Client: The target is an HTH cro/C1-type domain-containing protein from Eubacteriales: MMNYAGLDKELLLERAGEFIVNARKKNGITQEGLLRLIDKGCNLNMDRNTLSLIERGRVATNWLNLMVIQHVLGFSFDDFINFVTNPDS

My starting binder is a nanobody: QVQLQESGGGLVQAGGSLRLSCAASGRISSSYEIGWFRQAPGTEREFVAAIFLLGGITYYADSVKGRFTISIDKAKNTVYLQMNSLKPEDTAVYYCAALDLSDDDGPFDYWGQGTQVTVSS

What does the site look like?

Consultant: It spans the target's helical Asn27, Glu32, Gly33, Arg36, Leu37, Lys40, Gly41, His71, Val72 and Leu73, plus the loop Gly28, Ile29 and Thr30. All structures and binding outcomes here are computed, not measured. Numbering is sequential along each chain. Every edit is made in the binder, and each variant is compared with the template, the best design so far.

Client: Binder Ile57 in CDR2 rests against target Gly41 and Val72, while Ser102 in CDR3 grazes the target loop. Which direction does binding move with serine in place of Ile57 and asparagine in place of Ser102?

Consultant: Sharply downward, in the prediction, with no reliable pose. Serine may give up a useful hydrophobic contact, but either edit could be responsible.

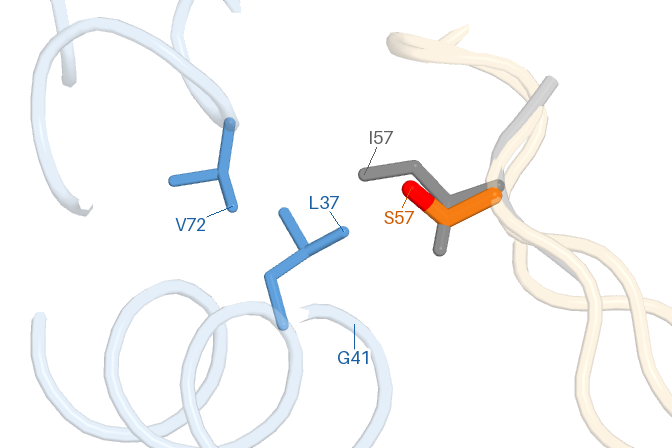
Serine in place of Ile57, overlaid on the earlier pose near target Leu37, Gly41 and Val72, with the old side chain gray, the new orange and the target blue. Dashes in these pictures mark polar contacts in a single prediction; the text counts only contacts that most of the models share.

Client: Binder Leu101 in CDR3 lies against target Ile29, Gly33 and Leu37, and its backbone hydrogen-bonds to target Thr30. Should I expect isoleucine in place of Leu101, with leucine in place of Ser102, to change binding?

Consultant: Expect a change much for the worse, with no dependable pose. Branching near the backbone at 101 or bulk at 102 could disturb the fit.

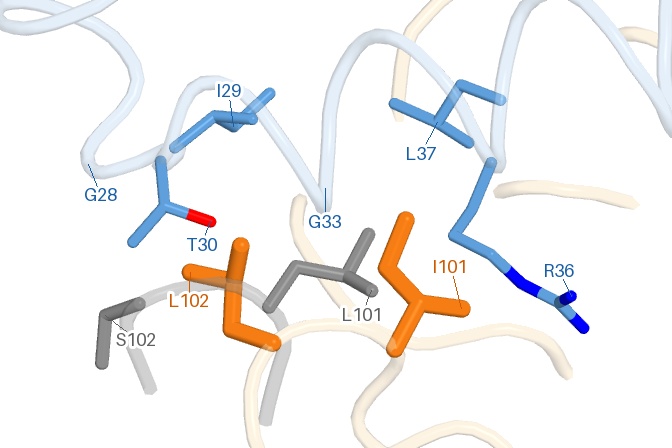
Isoleucine in place of Leu101 and leucine in place of Ser102, near target Ile29, Thr30, Gly33 and Leu37.

Client: In CDR1, Ser30 brushes target Asn27, and Ser31 brushes target Asn27, Gly28 and Ile29. What happens with leucine in place of Ser30 and glycine in place of Ser31?

Consultant: Predicted binding deteriorates. Both contacts stay faint, and Gly31 no longer reaches target Gly28. Glycine might loosen CDR1, but the contacts explain little.

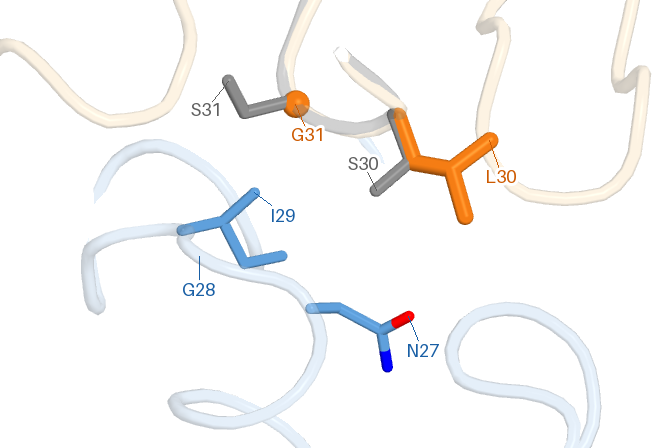
Leucine in place of Ser30 and glycine in place of Ser31, beside target Asn27, Gly28 and Ile29.

Client: Binder Tyr59 in CDR2 hydrogen-bonds to target Arg36 and leans on target Lys40. Does glutamine in place of Tyr59, with glutamine in place of Ser102, weaken or strengthen the association?

Consultant: It weakens it greatly in the model, leaving the pose uncertain. Glutamine can hydrogen-bond but offers the lysine no flat ring. The edit at 102 could equally be the cause.

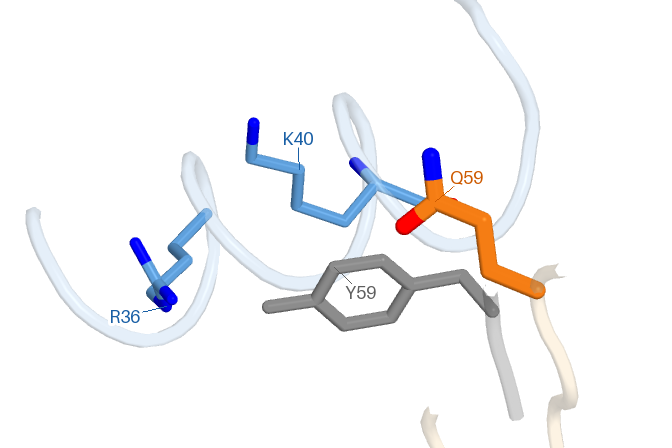
Glutamine in place of Tyr59, near target Arg36 and Lys40.

Client: Binder Glu33 forms a salt bridge with target Arg36, and binder Leu54 contacts target Asn27. Is the variant with arginine in place of Glu33 and methionine in place of Leu54 a stronger binder?

Consultant: No, it is predicted to be far weaker, and no convincing pose emerges. Replacing the salt bridge with facing positive charges is a plausible cause, though methionine's share is unknown.

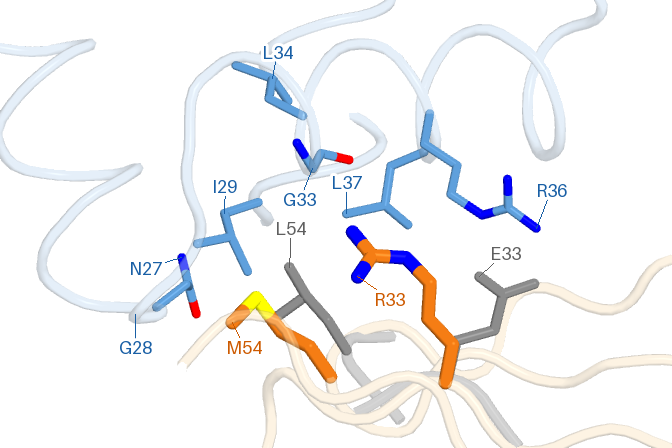
Arginine in place of Glu33 and methionine in place of Leu54, overlaid on the earlier pose near target Asn27, Arg36 and Leu37.

Client: Ser102 only skims target Gly28, Ile29 and Thr30. I'm curious whether threonine in place of Ser102, alone, leaves the target bound more firmly.

Consultant: No, much less firmly, by prediction, and without a trustworthy pose. An added methyl group is enough, suggesting tight space or a backbone shape that dislikes branching. The earlier pairs that enlarged 102 may therefore say little about their other edits.

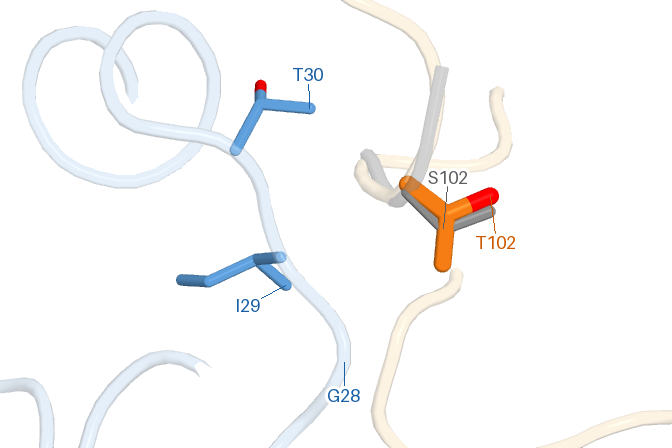
Threonine in place of Ser102, beside target Gly28, Ile29 and Thr30.

Client: Which way does binding move with alanine in place of Ser31, which lightly touches target Asn27, Gly28 and Ile29?

Consultant: Predicted binding stays about flat. Alanine keeps the same light contacts, so the hydroxyl seems dispensable. The starting design remains the template.

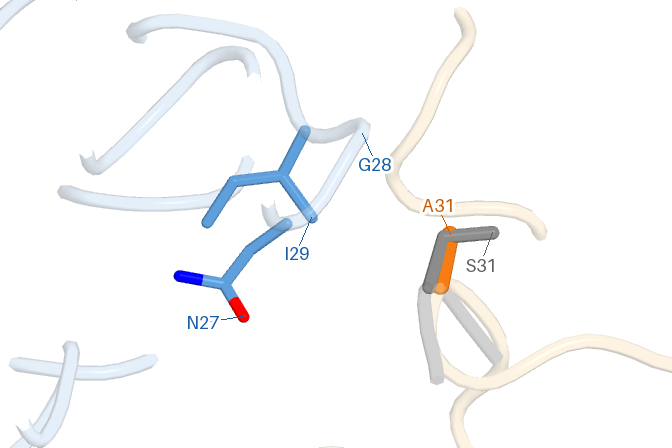
Alanine in place of Ser31, beside target Asn27, Gly28 and Ile29.

Client: Should I expect phenylalanine in place of Leu101, against target Ile29, Gly33 and Leu37, to leave binding intact?

Consultant: Expect it to become far worse, with no credible pose. The ring is hydrophobic too, but may not fit while the backbone stays bonded to target Thr30. Shape appears to matter here.

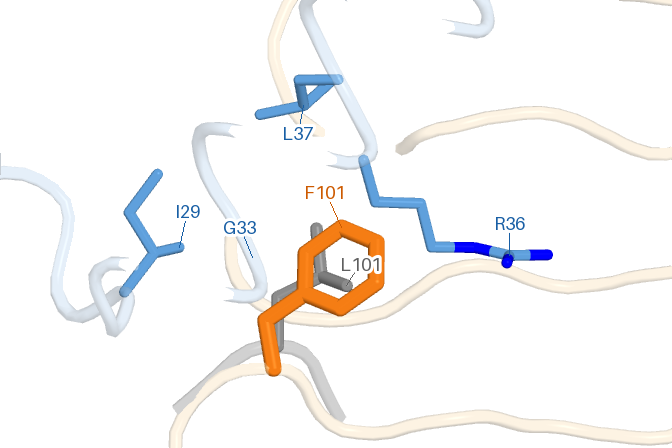
Phenylalanine in place of Leu101, near target Ile29, Gly33, Arg36 and Leu37.

Client: What happens with glycine in place of Ser102, at that glancing contact with the target loop?

Consultant: Binding is predicted to improve, and this becomes the template. Gly102 still skims the loop, while binder Leu101 gains packing against target Arg36. Removing the side chain may let CDR3 bend and settle more comfortably.

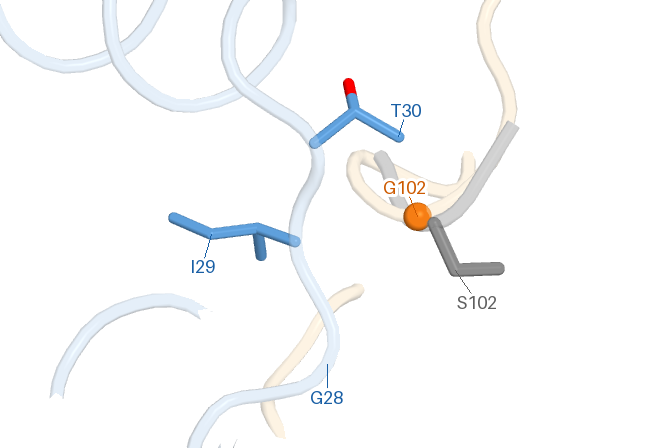
Glycine in place of Ser102, beside target Gly28, Ile29 and Thr30.

Client: Binder Phe52 in CDR2 presses against target Arg36, Leu37 and Lys40. Does glutamate in place of Phe52 weaken or strengthen the association?

Consultant: It weakens it severely in the prediction, and the pose becomes unreliable. Despite the positive charges nearby, this spot probably needs a nonpolar group covering the leucine and the hydrocarbon stems of the basic residues.

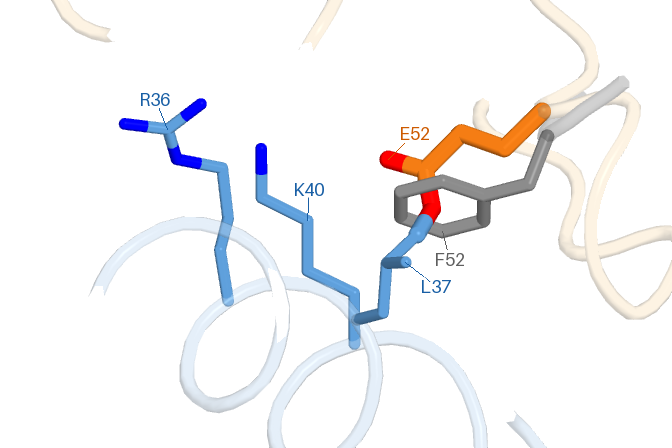
Glutamate in place of Phe52, near target Arg36, Leu37 and Lys40.

Client: Binder Phe108 in CDR3 only just reaches target Arg36. Is the variant with valine in place of Phe108 a stronger binder?

Consultant: No, it is modelled as weaker. Valine makes no lasting target contact. So faint a touch hardly explains the loss, and the ring may also support CDR3's shape.

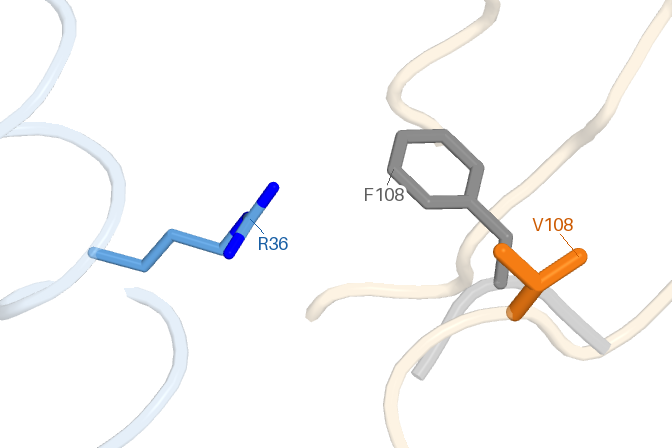
Valine in place of Phe108, near target Arg36.

Client: Binder Pro107 has no stable contact with the target. Does lysine in place of Pro107 leave the target bound more firmly?

Consultant: Yes, more firmly in the prediction, so it joins Gly102 in the template. The contacts don't explain why: lysine makes no stable contact either, and binder Phe52 loses its packing on target Arg36 in this model. Removing proline's rigidity might help CDR3.

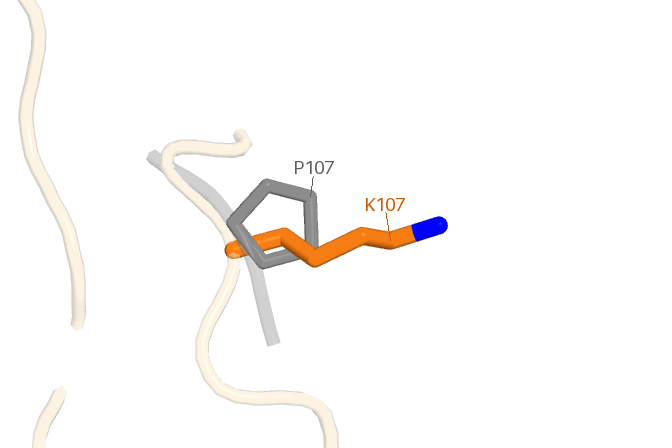
Lysine in place of Pro107, with no target residue close enough to draw.

Client: Leu54 sits against target Asn27, and Phe108 grazes target Arg36. Where does binding go with phenylalanine in place of Leu54 and leucine in place of Phe108?

Consultant: Steeply downward, as modelled. Phe54 contacts target Asn27 and Leu73, and binder Leu101 gains packing with target Leu37, but Leu108 loses touch with the target. Losing the ring at 108 may hurt, as with valine, though crowding at 54 could contribute.

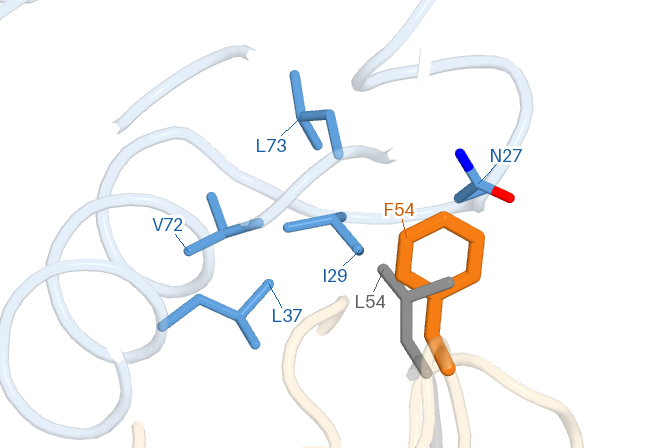
Phenylalanine in place of Leu54, near target Asn27, Leu37 and Leu73.

Client: Ser31 brushes target Asn27, Gly28 and Ile29, and Gly106 in CDR3 brushes target Arg36. Should I expect alanine in place of Ser31, with leucine in place of Gly106, to change binding?

Consultant: Expect a change for the better, and both edits enter the template. Ala31 keeps its faint contacts, while Leu106 now nestles against target Glu32, Gly33 and Arg36. Alanine alone was neutral on an earlier template, so leucine probably supplies the gain by covering more of the helix.

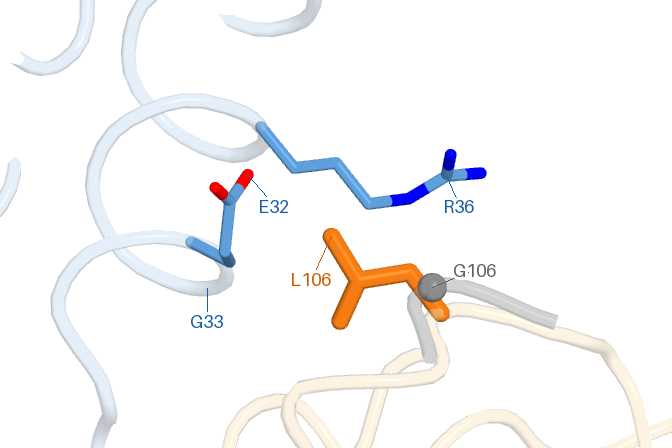
Leucine in place of Gly106, against target Glu32, Gly33 and Arg36.

Client: In this template, Phe52 covers target Arg36, Leu37 and Lys40. What happens with isoleucine in place of Phe52?

Consultant: Predicted binding stays about level, and the template keeps phenylalanine. Ile52 holds target Leu37 and Lys40 but not Arg36. Binder Leu54 shifts from target Leu73 to Leu37, and binder Ile57 from target Val72 to Lys40. Set beside glutamate, this suggests that hydrophobicity matters more than aromaticity.

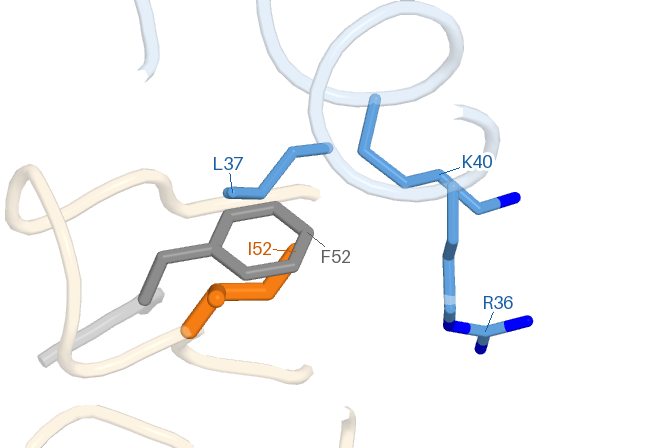
Isoleucine in place of Phe52, near target Arg36, Leu37 and Lys40.

Client: Does tryptophan in place of Gly102, which skims the target loop, weaken or strengthen the association?

Consultant: It weakens it greatly, by prediction. Trp102 lies against target Gly28 and binder Leu54 gains target Leu37, but Leu54 leaves target Leu73 and binder Ile57 leaves target Val72. The bulk may push the binder out of position, consistent with the other enlargements at 102.

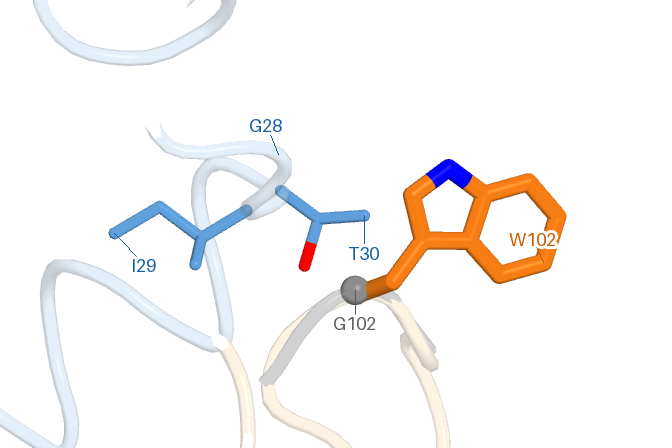
Tryptophan in place of Gly102, beside target Gly28, Ile29 and Thr30.

Client: Leu101 now contacts target Ile29, Gly33 and Arg36, with its backbone bonded to target Thr30. Is the variant with glycine in place of Leu101 a stronger binder?

Consultant: No, it is computed to be far weaker. Gly101 keeps the backbone hydrogen bonds, but the packing disappears, as does binder Asp103's backbone bond to target Thr30. Leucine seems to fill a space that glycine leaves empty and phenylalanine overfills.

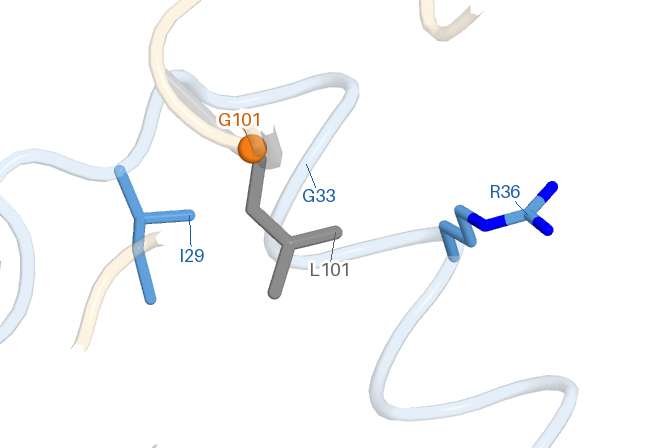
Glycine in place of Leu101, near target Ile29, Gly33 and Arg36.

Client: Which design comes out best?

Consultant: The template carrying Ala31, Gly102, Leu106 and Lys107. It has a confidently modelled interface and is predicted to bind far better than the start: QVQLQESGGGLVQAGGSLRLSCAASGRISSAYEIGWFRQAPGTEREFVAAIFLLGGITYYADSVKGRFTISIDKAKNTVYLQMNSLKPEDTAVYYCAALDLGDDDLKFDYWGQGTQVTVSS

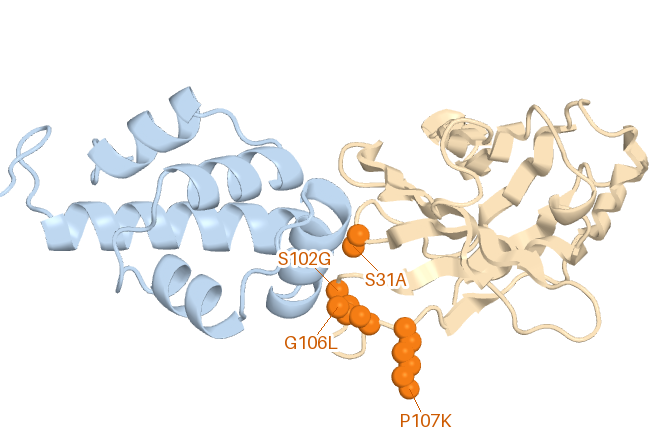
The whole final complex, with the target pale blue, the binder pale orange and side chains that differ from the start as orange spheres.

Client: What does this target want from a binder?

Consultant: The predictions favor a CDR3 fitted closely to the target's loop and adjoining helix. That means leucine at 101, glycine at 102, backbone hydrogen bonds from 101 and 103 to target Thr30, and leucine at 106 over target Glu32, Gly33 and Arg36. They also favor lysine over proline at 107 and phenylalanine at 108, for less evident reasons.

Around target Arg36, the modelled interface uses binder Glu33 for a salt bridge, Tyr59 for a hydrogen bond and Leu99 for packing. CDR2 supplies a hydrophobic face, with phenylalanine or isoleucine at 52, supported by Leu54 and Ile57. Positions 33, 54, 57 and 59 changed only in pairs, and 99 never, so their individual needs are less certain.

The predictions argue against enlarging 102, removing or reshaping the leucine at 101, putting a negative charge at 52 and shrinking 108.